Exploring a helical minibinder against Bacteroidota LolA

An arginine on a loop between two strands was the landmark of this site, with hydrophobic side chains beside it and helices nearby. It belonged to the outer membrane lipoprotein carrier protein LolA from Bacteroidota, and the binder was a 63-residue design with two helices joined by a loop.

Target sequence: MMNPKNLTTFVIIFLSLNVIQAQTKFEKEYRLKNTSVPAKVQAFIDSLPFQEKIKWYFEENNTGNSIEAKFKSDKIRYSVEFDTAGNIQDIEKEIHWTDMPASTQSRITAHLNTGYGYHKIQKIQIQYSGSSDDLINFINKKNTKNITIRYEIIVKTRLIRKVSLFEMTFDENGQHLNTAEIRFKNTDNLEY

Starting binder: MTRVEELRYTLQTRQFPLASALQSVKEDAGNPLTPDERRELAQIIQRVAESQIRLAEAEAAEQ

Modelled complex:
């Protein structure tokens, strides 16, 4: 006769077969000529205090298509993403681990150590999202009103024998929001 | 988040590594797990089971 703890363990194994599906992220990027960039997109970029040369990309992925501006300013890598209608989605910049608040670092570490004992962080980006006007005001004037802050972390893991690359998203306090497995495409690999 | 919501989310975050680990085992089923690999898998399963028990206890306490 199974006791409650044995029944609970049996149910967990059964549920894991039916519920646990790793979200997979596939991306393919193409260089985009400046003349193919919608005027609305160029106008948003022109409102930002960056003078550096912009590399434009069209991105296809399993959740939709986007236009991305990539550039470096003061040795910091930025990515600005728009939907295909030209609406701003987010601004991302690459940061170091120590750029995050200590409490955020601790919560992210706890998540990784609890689920992924063998892991190595590959890249950390801070993501800003909000309305076009709020993002412009944030970048130019450091006003965080109505700005959503998230951290996107690329983590290489090993679970048993499987090495995987994950994109993990955390809120500004380090609360885990999402994990997706990254599958490489030819365009993504050319940048590394 | 409420305590039940936090425990439900913790369970979800522990279930993901279990699914990945089980897929690794399935993909390489011809090669028996080493003692260390069996221990790692057992720990992953144990973390999920503990989370499910804590969630069930919290749900019962609300009723």
């Amino acid at each position: 006769m199974m006791n409650p703890k044995n029944l609970t363990t049996f149910v967990i194994i059964f549920l894991s077969l039916n519920v646990i599906q790793a979200q997979t992220k596939f991306e393919k990027e193409y260089r985009l000529k400046n003349t193919s960039v919608p005027a609305k997109v160029q106008a948003f970029i022109d409102s930002l205090p960056f003078q550096e040369k912009i590399k434009w990309y069209f991105e296809e992925n399993n959740t939709g298509n986007s236009i991305e501006a990539k550039f470096k300013s003061d040795k910091i890598r930025y990515s600005v993403e728009f939907d295909t209608a030209g609406n701003i989605q987010d601004i991302e910049k690459e940061i170091h681990w120590t750029d995050m608040p200590a409490s955020t670092q601790s919560r992210i570490t706890a998540h990784l150590n609890t689920g992924y004992g063998y892991h190595k962080i590959q890249k950390i980006q801070i993501q800003y999202s909000g309305s076009s006007d709020d993002l412009i005001n944030f970048i130019n004037k450091k006003n965080t009103k109505n700005i959503t802050i998230r951290y996107e972390i690329i983590v290489k893991t090993r679970l048993i024998r499987k090495v995987s690359l994950f994109e993990m998203t955390f809120d500004e306090n380090g609360q885990h929001l999402n994990t997706a497995e990254i599958r490489f495409k030819n365009t993504d690999n050319l940048e590394y | 988040m409420t305590r039940v919501e936090e425990l439900r989310y913790t369970l979800q975050t522990r279930q993901f590594p279990l699914a990945s680990a089980l897929q690794s085992v399935k993909e390489d089923a011809g090669n028996p797990l080493t003692p260390d690999e069996r221990r790692e898998l057992a720990q992953i399963i144990q973390r999920v089971a503990e989370s499910q028990i804590r969630l069930a206890e919290a749900e019962a306490a609300e009723q």

All structures and all gains or losses in binding were computed, and none was checked by measurement. Each mutant was built on the best design so far, the baseline, and compared with it.

The first mutant combined p.Pro17Met and p.Glu50Met. In the binder's first helix, Pro17 had rested against target Gly115, Tyr116 and Leu159, while Glu50 in the second helix had no stable partner. The pair ranked worse and was dropped. The complex could no longer be placed reliably, so no new contacts could be read. Losing the compact proline ring was a plausible cause, though the changes were not separated.

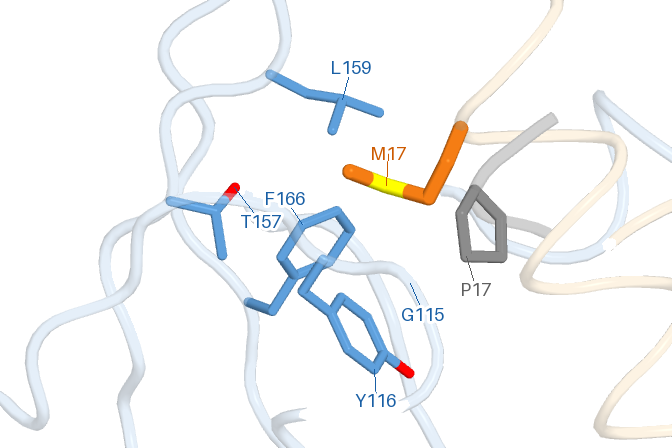
The p.Pro17Met change near target Gly115, Tyr116 and Leu159, with the old side chain gray, the new one orange and target residues blue. Dashes in these pictures mark polar contacts in a single prediction; the description keeps to bonds found in a majority of the models.

Next came p.Ala49Thr, at a second-helix position that only grazed target Thr9. Computed binding was essentially unchanged, and alanine stayed. The threonine found no lasting contact, suggesting that this position lay outside the working interface.

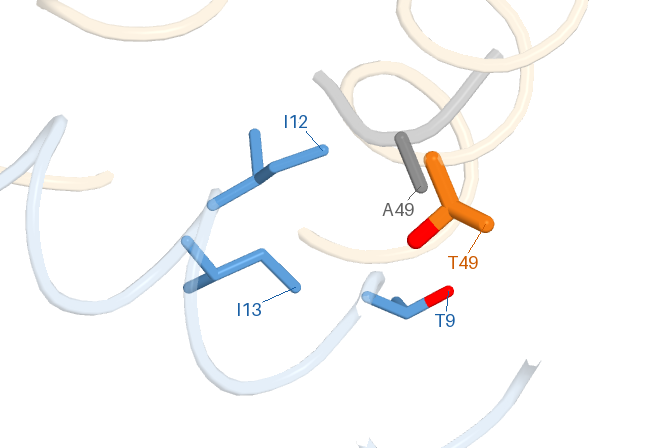
The p.Ala49Thr change with target Thr9, Ile12 and Ile13.

The changes p.Tyr9Glu and p.Ser20Val both fell in the first helix. Tyr9 had lain against target His176, hydrogen bonding to it and to the backbone there and at Leu177; Ser20 had skimmed Leu159, Lys162, Ser164 and Phe166. This mutant was predicted to bind more tightly and became the baseline. Glu9 hydrogen bonded to target Gln175, and Val20 packed against target Ile20, Leu159 and Phe166, although binder Arg47 lost its hold on target Thr114. Replacing a hydroxyl with nonpolar bulk probably suited that greasy patch, but neither change could be credited alone.

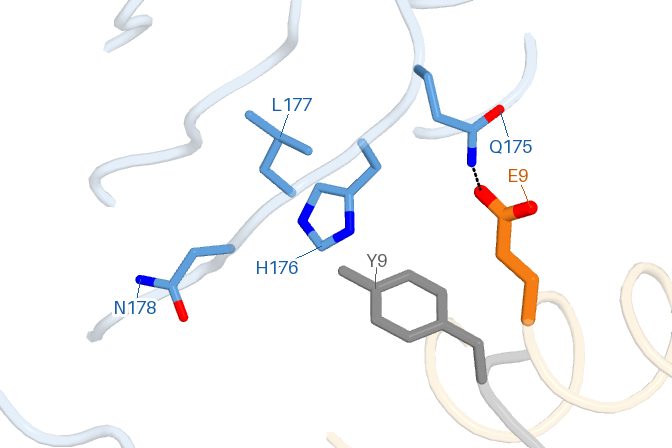
The p.Tyr9Glu change beside target Gln175, His176 and Leu177.

Binder Arg14, also in the first helix, was just brushing target Thr114 when p.Arg14Gln was tried. The mutant ranked about level and was not kept. Glutamine leaned on the same threonine, so the positive charge seemed dispensable.

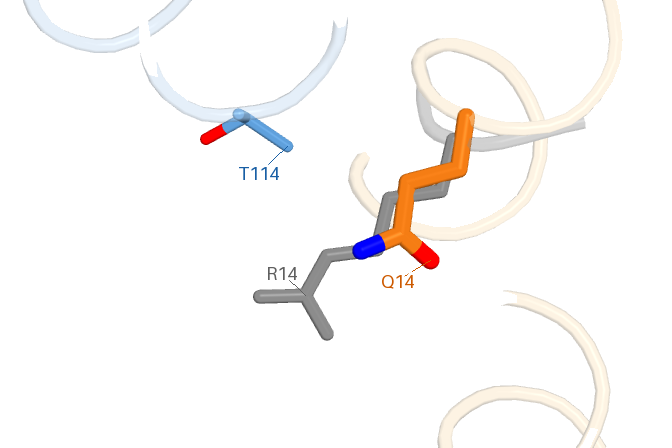
The p.Arg14Gln change next to target Thr114.

Toward the end of that helix, p.Ser24Asn replaced a serine lying against target Lys162. The change was computed to be favorable and was carried forward. Asn24 kept that contact and added a hydrogen bond to the backbone of target Leu159. Nearby, binder Val25 met target Ile160 and binder Glu27 formed a salt bridge with Lys162, while binder Glu37 left Ile160. The longer amide apparently reached a backbone group that serine had missed.

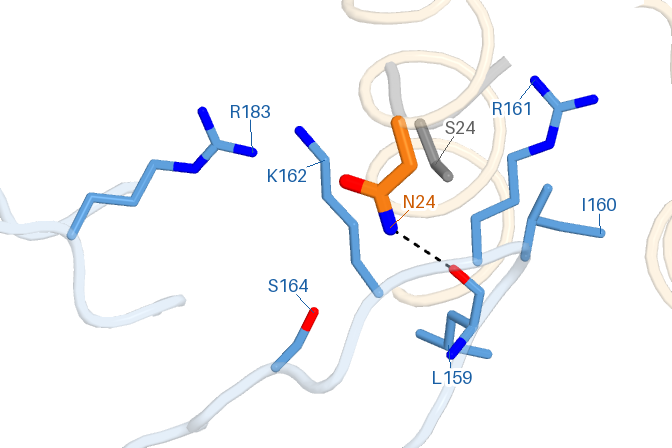
The p.Ser24Asn change among target Leu159, Ile160, Arg161 and Lys162.

With p.Arg14Thr the run returned to the binder arginine, which in this baseline rested on target Thr114. Computed binding went down, so arginine remained. Threonine made only a glancing contact. Since glutamine had been tolerated, the likelier problem was short reach, or the poor fit of a beta-branched residue in a helix, rather than lost charge.

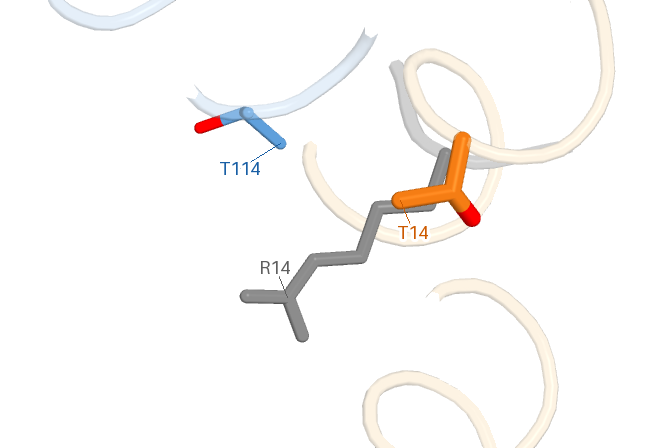
The p.Arg14Thr change opposite target Thr114.

The following mutant carried p.Glu9Tyr and p.Phe16Ile. Glu9 had bonded to target Gln175, and Phe16, midway along the first helix, had nestled among target Ile20, Gln23, Phe166, Thr179 and Ala180. It scored far below the baseline and was discarded. The binder shifted, Tyr9 hardly reached target His176, and Ile16 retained only Phe166 and Thr179. Isoleucine probably could not fill the space of the flat ring, though the return to tyrosine may also have cost something.

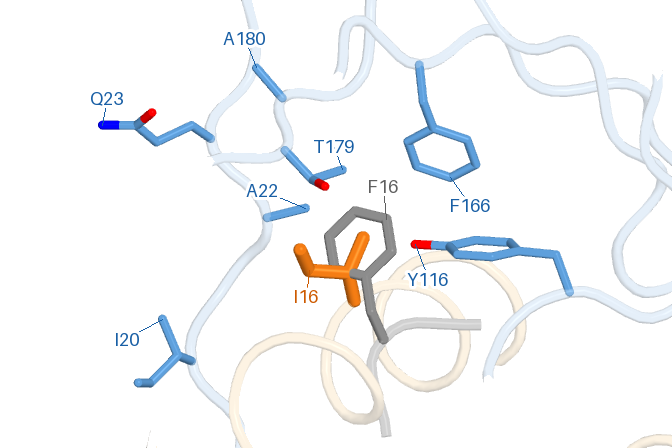
The p.Phe16Ile change among target Ile20, Gln23, Phe166, Thr179 and Ala180.

In the binder's loop, p.Asp28Ser removed an aspartate that held target Arg161 through a salt bridge and a backbone hydrogen bond. The result was computed to be neutral, and the baseline stood. Serine still hydrogen bonded to and packed against Arg161, and binder Leu18 and Val48 picked up target Ser16 and Ile12. These contacts may have offset the lost charge pair.

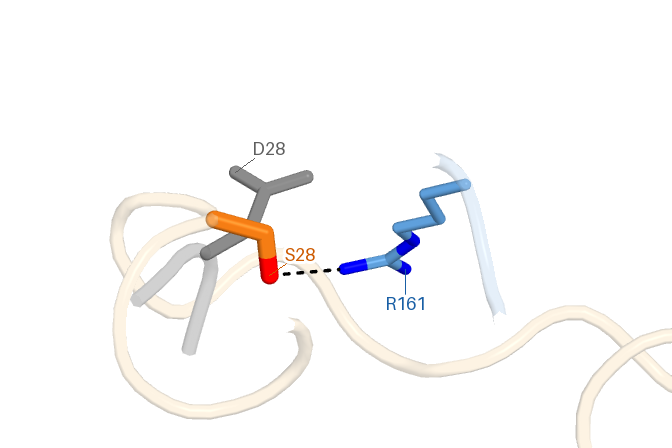
The p.Asp28Ser change facing target Arg161.

The same change, p.Asp28Ser, was then paired with p.Val25Ile, at a first-helix valine touching target Ile160. Predicted binding hardly moved, and neither was adopted. Ile25 stayed on Ile160, while Ser28 merely lay against Arg161. The extra carbon seemed to add little, and the salt bridge from position 28 again looked optional.

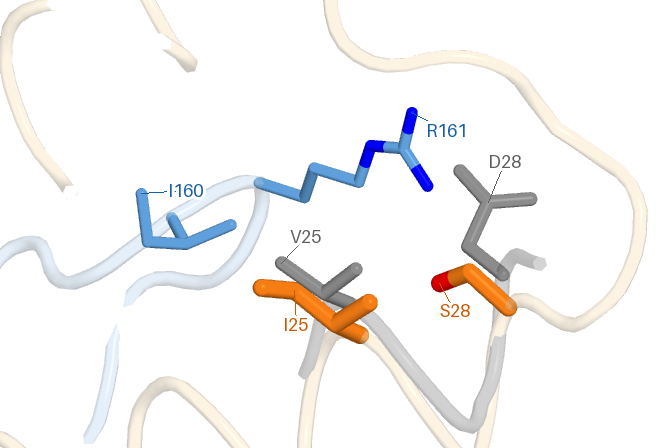
The p.Val25Ile and p.Asp28Ser changes with target Ile160 and Arg161.

Another mutant joined p.Asn24Asp to p.Glu40Trp. Asn24 had bonded to the target's Leu159 backbone, and Glu40, in the second helix, to the Ile160 backbone while packing on that residue. It scored about even and was set aside. Both hydrogen bonds disappeared. Asp24 gained a salt bridge to target Arg183 but sat near the like charge of Glu181, and Trp40 lay on Ile160. Binder Ala21 and Ile44 also settled onto Leu159 as other contacts lapsed, so gains and losses may have cancelled.

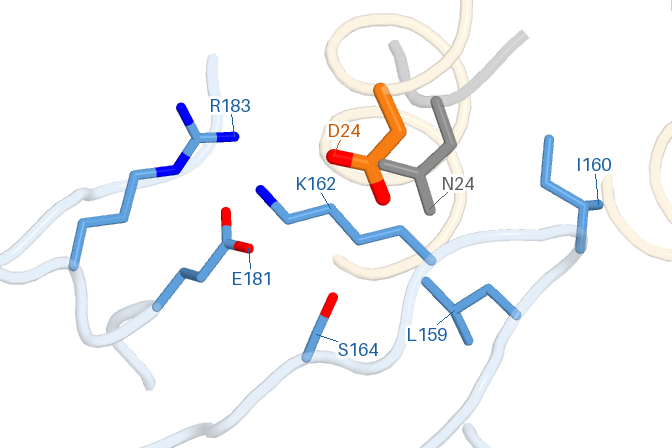
The p.Asn24Asp change near target Leu159, Lys162, Glu181 and Arg183.

Then p.Phe16Arg and p.Asn24Gln altered the binder ring that sat against target Phe166 and Thr179 and the amide bonded to Leu159. Binding was predicted to be much weaker, and both were rejected. In a shifted pose, Arg16 lay by target Ala22 and hydrogen bonded to Tyr116, while binder Val20 lost Phe166. Gln24 bonded to the target backbone at Leu159, Arg161 and Lys162. A charged side chain probably suited the ring's largely nonpolar seat poorly, although glutamine's own effect remained unknown.

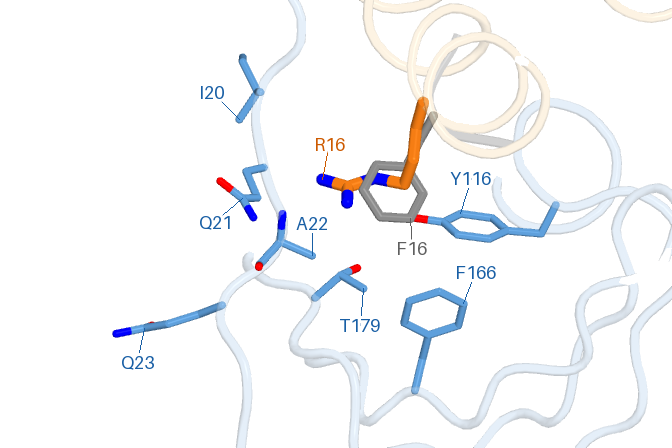
The p.Phe16Arg change with target Ala22, Tyr116, Phe166 and Thr179.

On the second helix, p.Glu37Asn and p.Leu41Ile replaced a glutamate that formed a salt bridge with target Arg161 and a leucine that scarcely met Ile160. The mutant ranked far worse and went no further. Asn37 touched Arg161 without pairing charges, and binder Asp28 lost its backbone bond to that arginine. Ile41 packed on Ile160, but binder Val25 let go of it. The missing salt bridge was a likely cause, with the branched isoleucine a possible contributor.

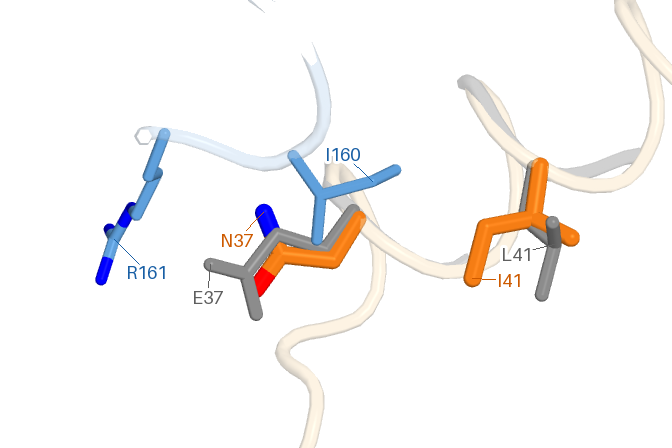
The p.Glu37Asn and p.Leu41Ile changes by target Ile160 and Arg161, with the old binder laid onto the new pose.

Farther along that helix came p.Ile44Met and p.Arg54Ala. Ile44 had been in faint contact with target Leu159, and Arg54 had no regular partner. This mutant scored above the baseline and replaced it. Met44 still only grazed Leu159, Ala54 stayed clear of the target, and binder Glu40 lost its hydrogen bond to Ile160. The contacts did not explain the gain.

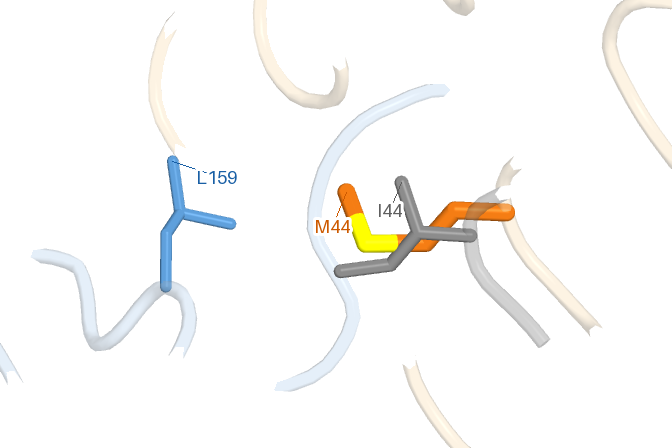
The p.Ile44Met change near target Leu159.

In the first helix, p.Val25Ile was tried with p.Lys26Arg. Val25 had packed on target Ile160, and Lys26 had made no persistent contact. Computed binding held steady, and the baseline was retained. Ile25 kept its partner and Arg26 found none. The pose moved, bringing binder Glu37 onto Ile160 and taking binder Leu22 off target Ile13, perhaps an even trade.

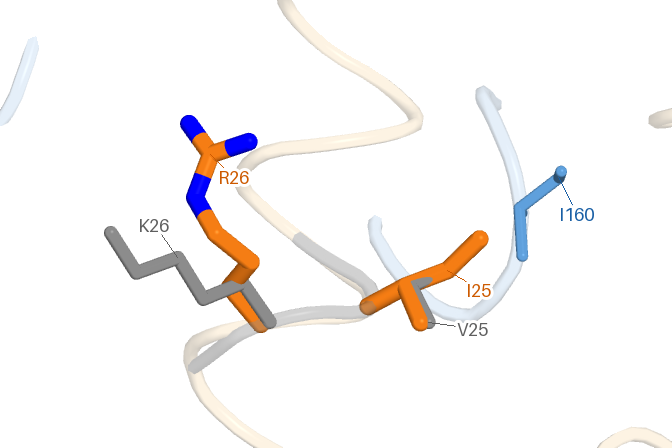
The p.Val25Ile and p.Lys26Arg changes with target Ile160, the old binder laid onto the new pose.

The pair p.Gln15Ser and p.Glu37Arg replaced a first-helix glutamine that brushed target Ser16 and the glutamate paired with target Arg161. It was computed to be unfavorable and was not taken up. The binder shifted, with Ser15 just reaching target Ile20 and Arg37 lying on Ile160 and Arg161. Binder Asp28 lost its salt bridge to Arg161, and Asn31 its backbone bond. Placing arginine against arginine probably disturbed this cluster, though the serine was not tested separately.

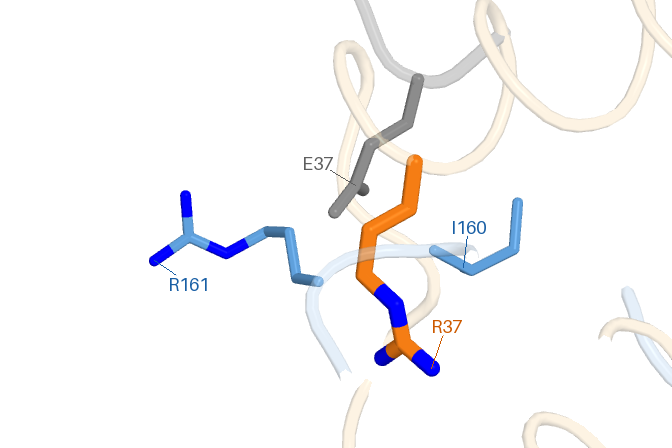
The p.Glu37Arg change against target Ile160 and Arg161.

The best design carried p.Tyr9Glu, p.Ser20Val, p.Ser24Asn, p.Ile44Met and p.Arg54Ala. It ranked far better than the start, with a confidently predicted interface.

Final binder: MTRVEELRETLQTRQFPLAVALQNVKEDAGNPLTPDERRELAQMIQRVAESQIALAEAEAAEQ

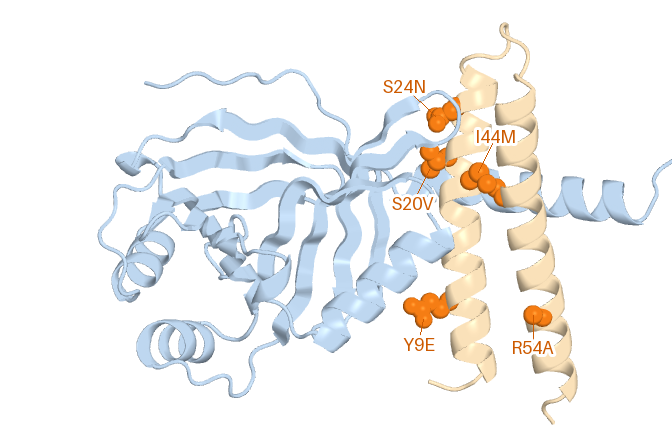
The final complex, target pale blue and binder pale orange, with side chains that differ from the start as orange spheres.

The predictions favored a nonpolar center on the binder: an aromatic ring at 16 against target Phe166 and Thr179, proline at 17 against Gly115, Tyr116 and Leu159, and valine at 20 on Leu159 and Phe166. Around it, they favored asparagine at binder position 24 for the Leu159 backbone, a long side chain at 14, and glutamate at 37 for target Arg161, where the acid at 28 was replaceable. Glu9, Met44 and Ala54 belonged to favorable pairs, with their separate worth unknown. The things to avoid were threonine at 14 and, on the evidence of double mutants only, replacing Pro17, putting a smaller or charged residue at 16, and neutralizing or reversing the charge at 37.